The target is a bacterial DUF559 domain-containing protein.

Target sequence: MKFRRQVPMGPYIVDFVCFEQKIIIELDGGQHQEQIEKDQKRDQFFQNQGYKVLRFWDNEVFQNINGVLEVIRMSCKNKSHVSS

Starting nanobody (VHH), numbered sequentially along the chain: QVQLVESGGGSVQAGGSLRLSCAASGTISSLQMVGWFRQAPGKEREGVAALIIVIGGTYYADSVKGRFTVSLDNAKNTVYLQMNSLKPEDTALYYCAAARRISLNPLSPESYKYWGQGTQVTVSA

Predicted structure:
């Protein structure tokens, strides 16, 4: 599973994307930049192209990148088992 | 804003089953995690199960692994907790919770912003 950083996709630049698994990871700033409508429009753009959008607070990722990767890995595993 | 309403609680004998429901309304398309918590009288609220919505990843407390299953019905905007092989120690007020960000501690109450009112589960010996 390979992630690319800072990738232009349409009118947006995504923080991390895995093209093979169609997963986008977005890191939001710790000082609250919650714009529900903007986030929904952005997420819908990627979802329409078959991408799954995962949102984390950036402070949690910087403090524990291995933990974030473990969450993603376990969730992909569980999803595979649920579908069968 | 997001509203969560739990249902499906009740009384059951040990070994029985119950299915809890959590109906979500409001701006739910941006939710990233849902979780189930429980609190018995005199105890701290503890995480039971959690689900990362977009990718379907699930997490369970050790005390309920193999007995409880969390799932999501997107069409009904409803999260379920199927509880099998219930034990008296499962007796508690069960809460549904949701968040707009994924947390590295999905069974921690501090990871969630939206909470329901709770539904009582009572398991008799």
């Amino acid at each position: 599973m390979k992630f690319r950083r800072q990738v232009p996709m349409g009118p947006y630049i995504v923080d991390f994307v895995c093209f093979e698994q169609k997963i986008i990871i977005e890191l939001d700033g710790g000082q609250h930049q919650e714009q529900i409508e903007k986030d929904q429009k952005r997420d819908q753009f990627f979802q329409n192209q078959g991408y799954k959008v995962l949102r984390f607070w950036d402070n949690e990722v910087f403090q524990n990148i291995n933990g974030v990767l473990e969450v993603i890995r376990m969730s992909c595993k569980n999803k595979s088992h649920v579908s069968s | 804003q997001v509203q969560l309403v739990e249902s499906g609680g009740g009384s059951v004998q040990a070994g029985g089953s119950l299915r809890l429901s959590c109906a979500a309304s409001g701006t739910i398309s941006s939710l990233q995690m849902v979780g189930w918590f429980r609190q018995a009288p005199g105890k701290e609220r503890e995480g039971v199960a959690a689900l990362i919505i977009v990718i379907g990843g699930t997490y369970y407390a050790d005390s309920v692994k193999g007995r409880f299953t969390v799932s999501l019905d997107n069409a009904k905007n409803t999260v379920y907790l199927q509880m099998n092989s219930l034990k008296p120690e499962d007796t508690a007020l069960y809460y549904c919770a949701a968040a707009r960000r994924i947390s590295l501690n999905p069974l921690s109450p501090e990871s969630y912003k939206y909470w329901g009112q709770g539904t009582q589960v009572t398991v008799s010996a």

All structures and binding outcomes here are computational predictions, and none has been measured.

## Step 1: R101H

The binder's R101, in CDR3, formed salt bridges with the target's D28 and D39 and packed against D28, R55 and W57. As a result of R101H, predicted affinity rose, making this design the current lead.

The histidine gave up both salt bridges but hydrogen-bonded to D28, kept the packing and added the target's F56. A compact, polar ring may suit this partly aromatic site better than a long positive side chain lying against the target's own R55.

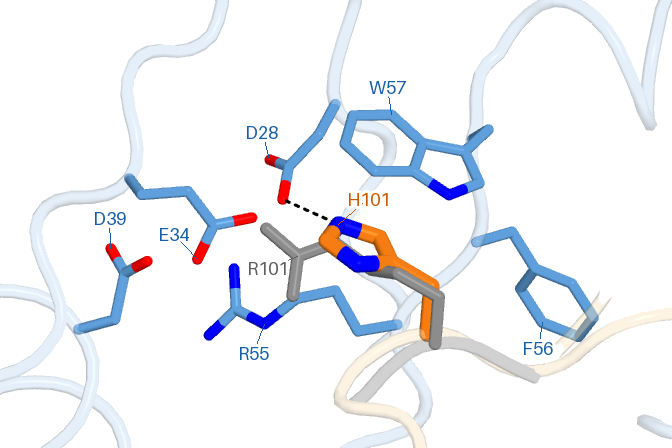
R101H beside target D28, D39, R55, F56 and W57, with the old side chain gray, the new one orange and target residues blue. Dashes in these pictures mark polar contacts in a single prediction; the discussion ignores those that don't recur across predictions.

## Step 2: S29G

In the current lead, S29 of CDR1 only grazed Q44 and Q47 on a target helix. Under S29G, modelled affinity held about steady, and serine stayed.

Glycine made a backbone hydrogen bond to Q47. The serine side chain was apparently contributing little at this stage.

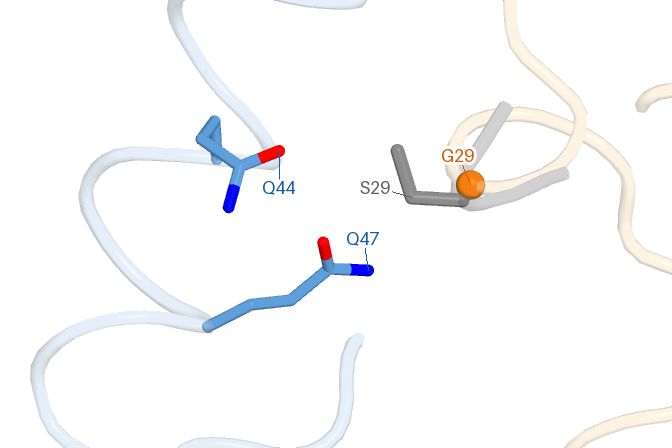
S29G near target Q44 and Q47.

## Step 3: S30T

The neighboring binder residue, S30, rested against Q40 on the same target helix. Introduced into the binder, S30T improved computed affinity and was carried forward.

Threonine packed against both D39 and Q40. Elsewhere, the binder's T27 met target I36, S29 hydrogen-bonded to Q40, and L104 packed on E60. The extra methyl group may have helped seat CDR1 along the helix.

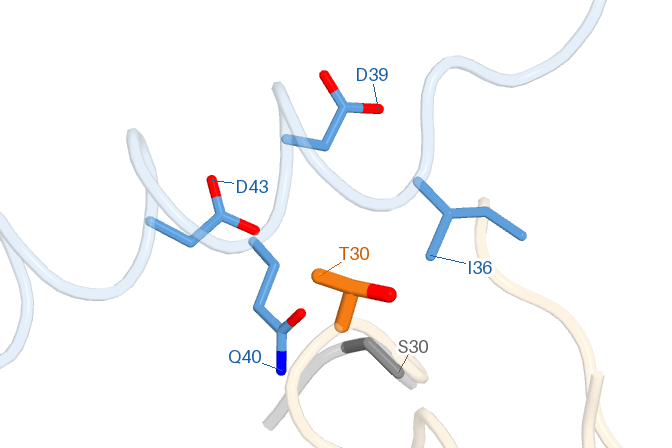
S30T with target I36, D39, Q40 and D43.

## Step 4: T30S, R100Y and L104M

The binder's T30, which touched target D39 and Q40, went back to serine. In CDR3, R100 had a salt bridge to target E34 and packed on I36, while L104 lay against E60, N64, G67 and V68. With the three substitutions, predicted affinity rose, and all entered the current lead.

S30 now packed on Q40 and D43, and CDR1 gained backbone hydrogen bonds to Q40. Y100 kept the I36 contact without the salt bridge. M104 retained a backbone hydrogen bond to E60 and reached F56 and V71, plausibly because flexible methionine can extend farther into this hydrophobic patch. The gain belongs to the set as a whole.

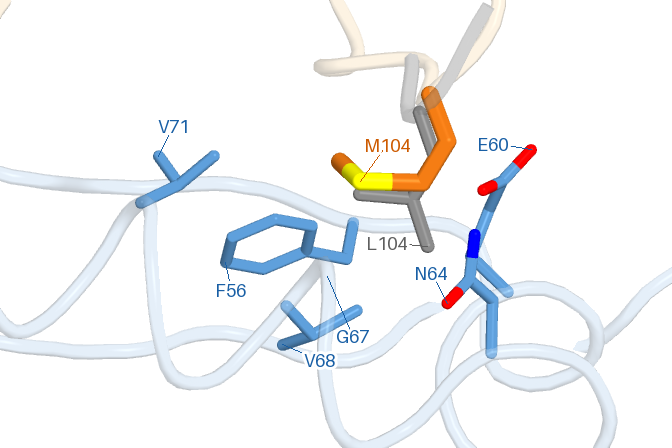
L104M among target F56, E60, N64, G67, V68 and V71.

## Step 5: S29Y, I55V, G56N and Y100H

The binder's S29 was now hydrogen-bonded to target Q40, Q44 and Q47. In CDR2, I55 packed on target V71, M74 and S75, and G56 had no stable partner, while CDR3's Y100 touched I36. Under these four substitutions, modelled affinity went down, so none was kept.

Y29 preserved the backbone hydrogen bonds but lost the side-chain ones to Q40 and Q44. V55 and H100 kept their predecessors' partners, N56 found none, and the binder's Y114 lost its hydrogen bond to target E34. Those missing polar contacts may explain the decline, as might the smaller side chains at 55 and 100.

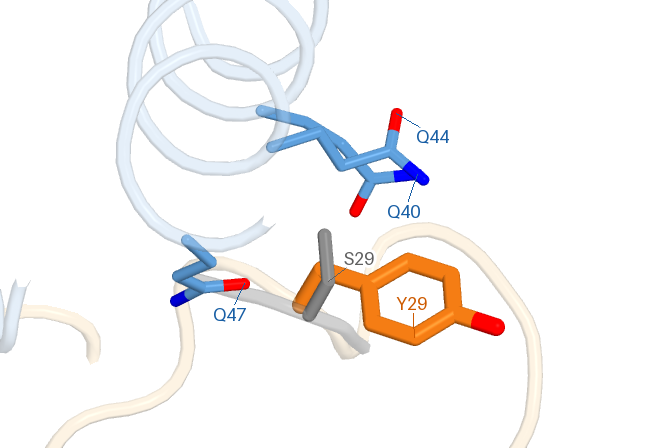
S29Y beside target Q40, Q44 and Q47.

## Step 6: I55R, Y100Q, S103R and Y114G

The binder's I55 lay on target V71, M74 and S75, Y100 and Y114 both packed on I36, and Y114 also hydrogen-bonded to E34. S103 just brushed the target's E60. Introduced together, the substitutions cut expected affinity sharply and were discarded.

No reliable bound structure emerged, leaving no new contacts to interpret. Placing a charge on a hydrophobic patch while removing two aromatic rings from I36 could have undermined the interface in several places at once.

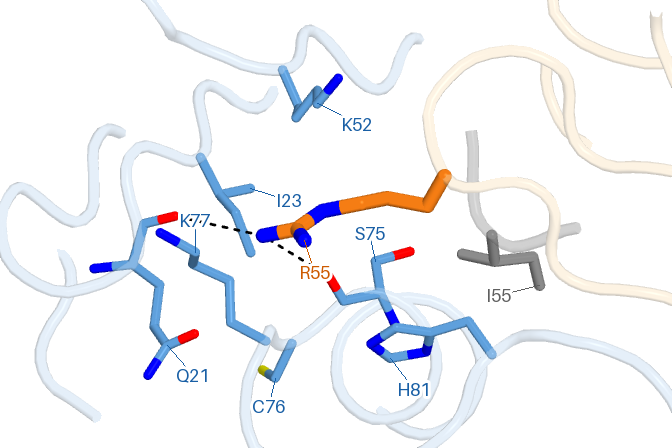
I55R with target residues including I23, K52, S75, C76 and K77.

## Step 7: T27A, S29N, G56D and S103T

In the binder, T27 packed on target I36 and Q40, and S29 hydrogen-bonded to Q40, Q44 and Q47. G56 had no consistent contact, and S103 grazed E60. As a result of these substitutions, predicted affinity increased, and this design became the current lead.

N29 hydrogen-bonded to Q47 and to both the backbone and side chain of Q40, while the binder's S30 gained hydrogen bonds to Q40. A27 touched only Q40, and D56 and T103 barely reached target N78 and E60, respectively. Asparagine can both donate and accept hydrogen bonds, so a better match to the glutamine-rich helix is a plausible explanation, though N29 was not tested alone.

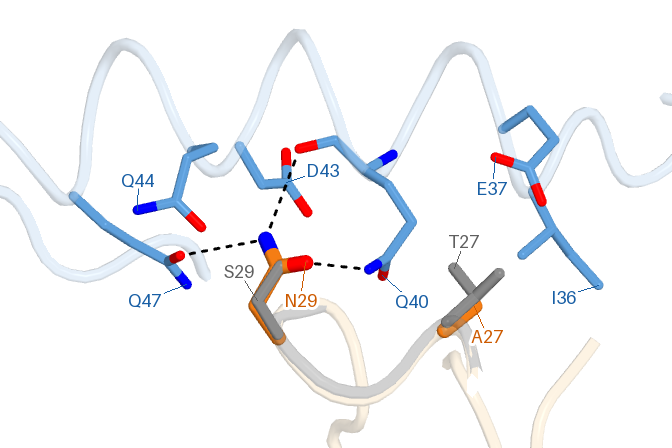
S29N and T27A along target I36, Q40, D43, Q44 and Q47.

## Step 8: A27T

The binder's A27 touched only target Q40. Under A27T, computed affinity was about the same, and alanine remained.

Threonine recovered the contact with target I36, but the binder's S30 lost its hydrogen bonds to Q40. The two changes may have offset each other, and the reversal suggests that alanine was not essential to the previous gain.

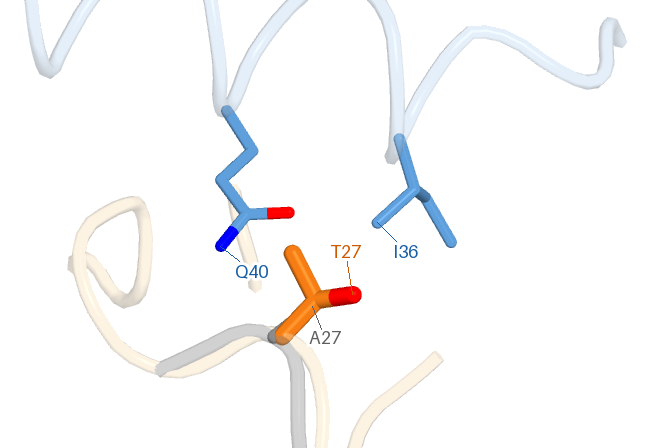
A27T beside target I36 and Q40.

## Step 9: D56N, T103D and M104L

The binder's D56 and T103 lightly touched target N78 and E60, respectively, while M104 packed on N64, G67, V68 and V71. Introduced into the binder, this trio lowered predicted affinity and was dropped.

D103 put a negative charge close to E60, and L104 no longer reached V71. N56 merely grazed the target's V82. Charge repulsion and reduced hydrophobic packing are both likely contributors, but their effects cannot be separated.

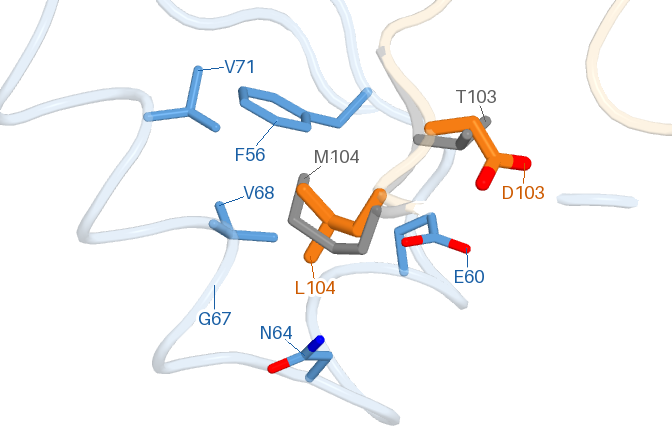
M104L and T103D with target F56, E60, N64, G67, V68 and V71.

## Step 10: V54M, I55Y and H101F

The binder's V54 sat on K52 and L54 of a target strand, and I55 covered V71, M74 and S75. H101 hydrogen-bonded to target D28 and packed on R55, F56 and W57. With these substitutions, modelled affinity fell steeply, and the current lead stood.

M54 added a backbone hydrogen bond to K52, but Y55 lost V71. F101 kept the packing and added target Q33, yet phenylalanine cannot hydrogen-bond to D28. The binder's Q1 and Y114 also lost contacts with I36 and E34, respectively. Extra bulk probably could not make up for the lost polar pairing and altered fit.

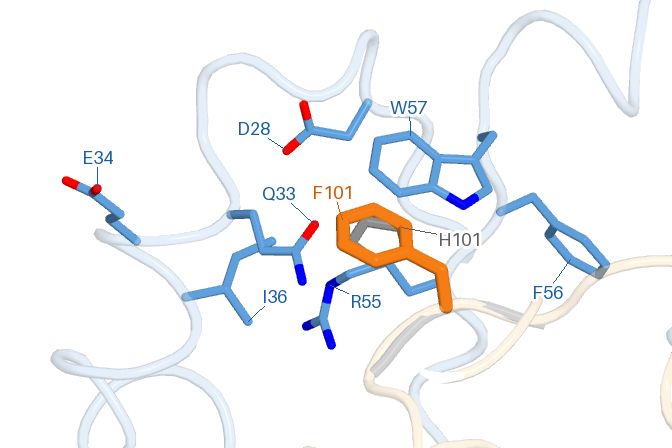
H101F with target D28, Q33, R55, F56 and W57.

## Step 11: A27R, V54E and H101W

The binder's A27 touched target Q40, V54 packed on K52 and L54, and H101 linked D28 with R55, F56 and W57. Under the three substitutions, predicted affinity dropped a long way, and none was retained.

R27 gained a salt bridge to target E37, while E54 kept its packing without forming one to K52. W101 touched only W57, and the binder's K113 and Y114 both lost their bonds to E34. Tryptophan may be too large for the histidine's site, although the other substitutions could share responsibility.

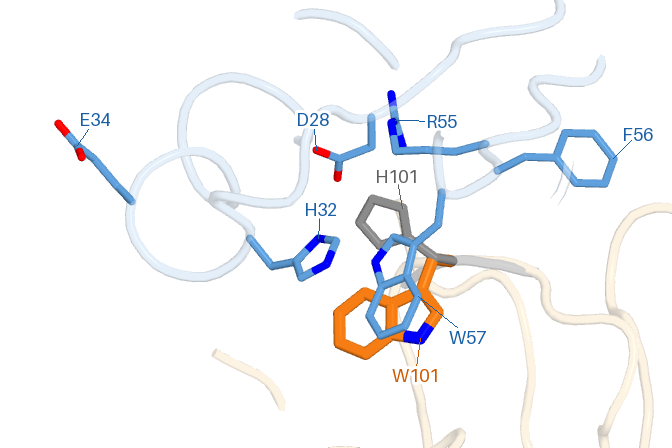
H101W near target D28, E34, R55, F56 and W57.

## Step 12: I28L, Q32K and E110S

In CDR1, I28 skimmed target Q40, and Q32 hydrogen-bonded to the backbone of V53 and R55 while packing on L54 and R55. CDR3's E110 had no lasting target contact. Introduced together, the substitutions left expected affinity roughly unchanged and were not adopted.

L28 and S110 remained peripheral. K32 formed a salt bridge with target D43 and kept the V53 bond, but lost the R55 bond and brought its positive charge near that arginine. These effects may have balanced out.

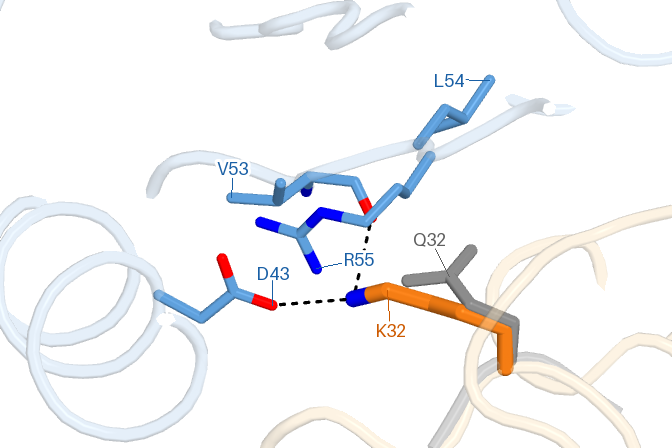
Q32K with target D43, V53, L54 and R55.

## Step 13: Q32K

Here the binder's Q32, bonded to the target backbone at V53 and R55, was replaced alone. As a result of Q32K, predicted affinity was neither gained nor lost to any clear degree, so glutamine stayed.

Lysine again paired with D43 and sat close to R55, while the binder's S30 swapped its hydrogen bonds to target D39 and D43 for packing contacts. A new salt bridge evidently need not help when it displaces other bonds and introduces repulsion.

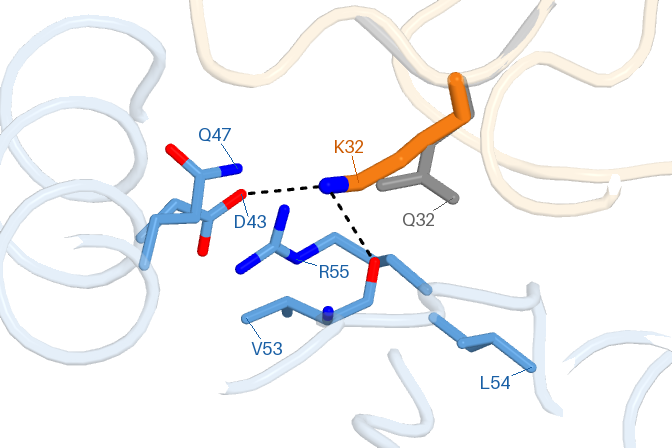
Q32K with target D43, Q47, V53, L54 and R55.

## Step 14: E110S

The binder's E110 had no regular partner on the target. Under E110S alone, modelled affinity held steady, and the current lead was unchanged.

Serine found no partner either, suggesting that this charge lay too far from the interface to matter.

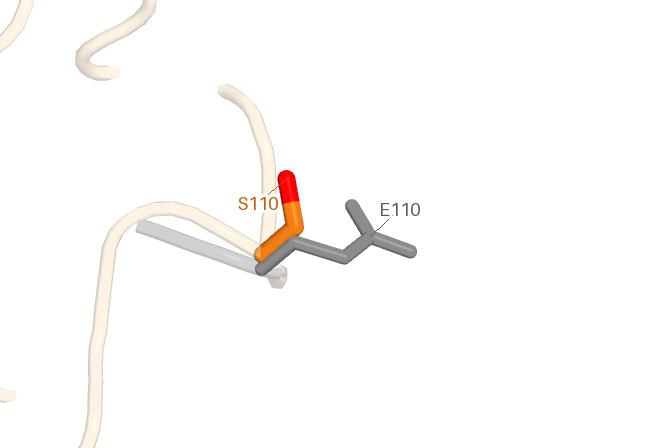
E110S, with no target residue close enough to be drawn.

## Step 15: I28L

The binder's I28 made only glancing contact with target Q40. Introduced by itself, I28L conserved computed affinity and was set aside.

Leucine touched Q40 just as lightly. Moving a branch in a side chain so little engaged with the target probably changed little.

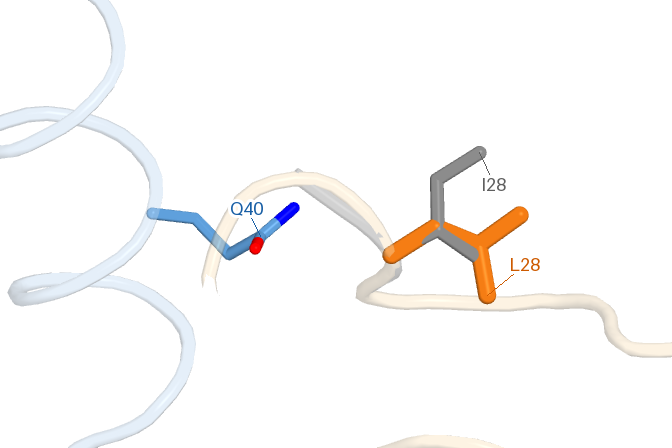
I28L near target Q40.

## Step 16: Y114F

Y114, in CDR3, hydrogen-bonded to E34 in a target loop. As a result of Y114F, predicted affinity showed no clear change, and tyrosine was kept.

Lacking the hydroxyl, phenylalanine made no stable target contact. That bond appears dispensable, perhaps because the binder's K113 still paired with E34. Its loss alone is therefore unlikely to explain the earlier declines.

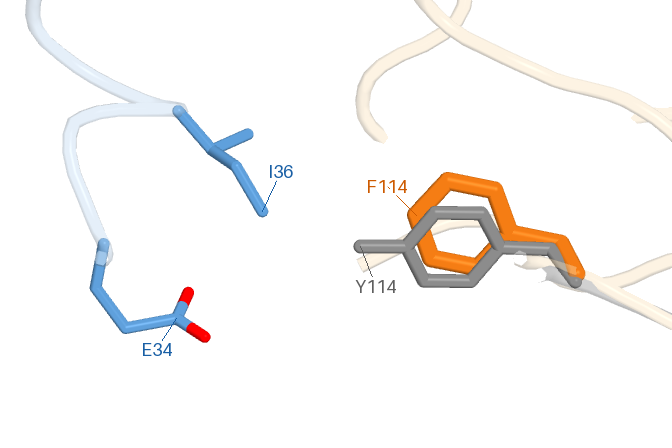
Y114F near target E34 and I36.

## Step 17: D56A

The binder's D56 only brushed the target's N78. Under D56A, expected affinity stayed about level, and aspartate remained.

Alanine had no consistent contact. The acidic side chain thus seems to have contributed little to the gain in step 7.

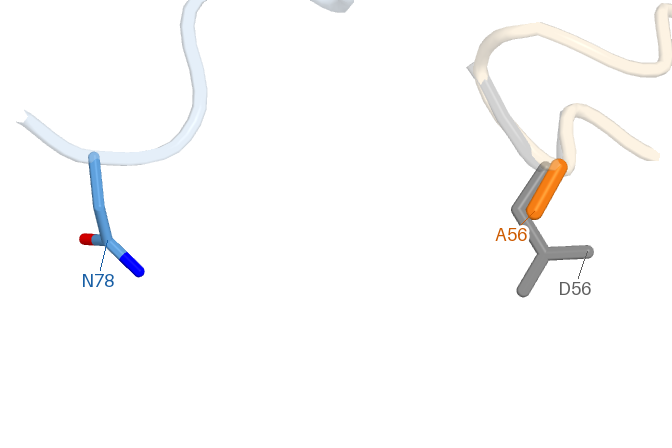
D56A near target N78.

## Step 18: N29D, V54R, Y100E and I102F

The binder's N29 hydrogen-bonded to target Q40 and Q47, V54 packed on K52 and L54, and Y100 lay on I36. I102 packed on target L54, F56 and V71 and made a backbone-to-backbone hydrogen bond with R55. Introduced together, these substitutions severely reduced predicted affinity and were rejected.

The complex could not be modelled with confidence, so any explanation is tentative. Arginine could repel the target's K52, glutamate is a poor partner for I36, and phenylalanine might crowd the isoleucine's site.

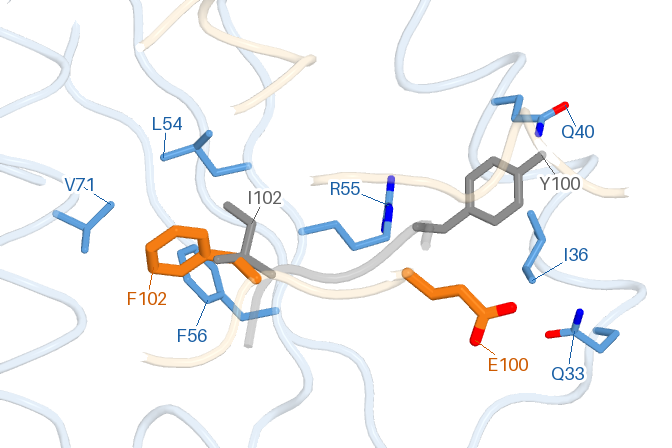
I102F and Y100E with target I36, Q40, L54, R55, F56 and V71.

## What the target wants from a binder

The best design overall came from step 7 and carried T27A, S29N, G56D, R100Y, R101H, S103T and L104M. Its interface was modelled confidently, and its predicted affinity was far above that of the starting nanobody.

Final sequence: QVQLVESGGGSVQAGGSLRLSCAASGAINSLQMVGWFRQAPGKEREGVAALIIVIDGTYYADSVKGRFTVSLDNAKNTVYLQMNSLKPEDTALYYCAAAYHITMNPLSPESYKYWGQGTQVTVSA

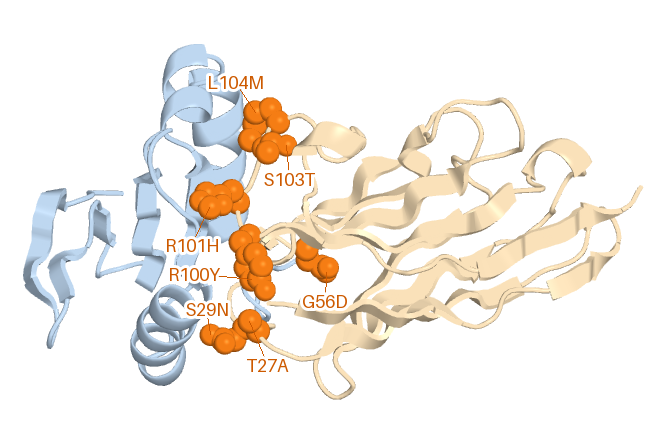
The final complex, with the target pale blue, the binder pale orange and side chains that differ from the start as orange spheres.

In CDR3, the predictions favor a compact ring at 101 that can hydrogen-bond to target D28 while packing on R55, F56 and W57. Histidine beat arginine there in a direct comparison. Around it, they favor hydrophobic side chains: Y100 on target I36, I102 on L54, F56 and V71, and M104 reaching V68 and V71. The binder's K113 supplies a salt bridge to E34.

In CDR1, the predictions favor small polar residues, with N29 and S30 bonding to the target helix from D39 to Q47, although threonine at 30 helped in an earlier design. Glutamine or lysine at 32 can engage the target's strand backbone. In CDR2, they favor the aliphatic V54 on target K52 and L54, and I55 on V71, M74 and S75. Binder positions 27, 28, 56, 110 and 114 tolerated the single substitutions tried.

The predictions argue against phenylalanine or tryptophan at binder position 101, charged or bulky residues at 54 and 55, and acids at 100 or 103. Each was tried only alongside other substitutions, so these warnings are less certain than the preference for histidine over arginine at 101.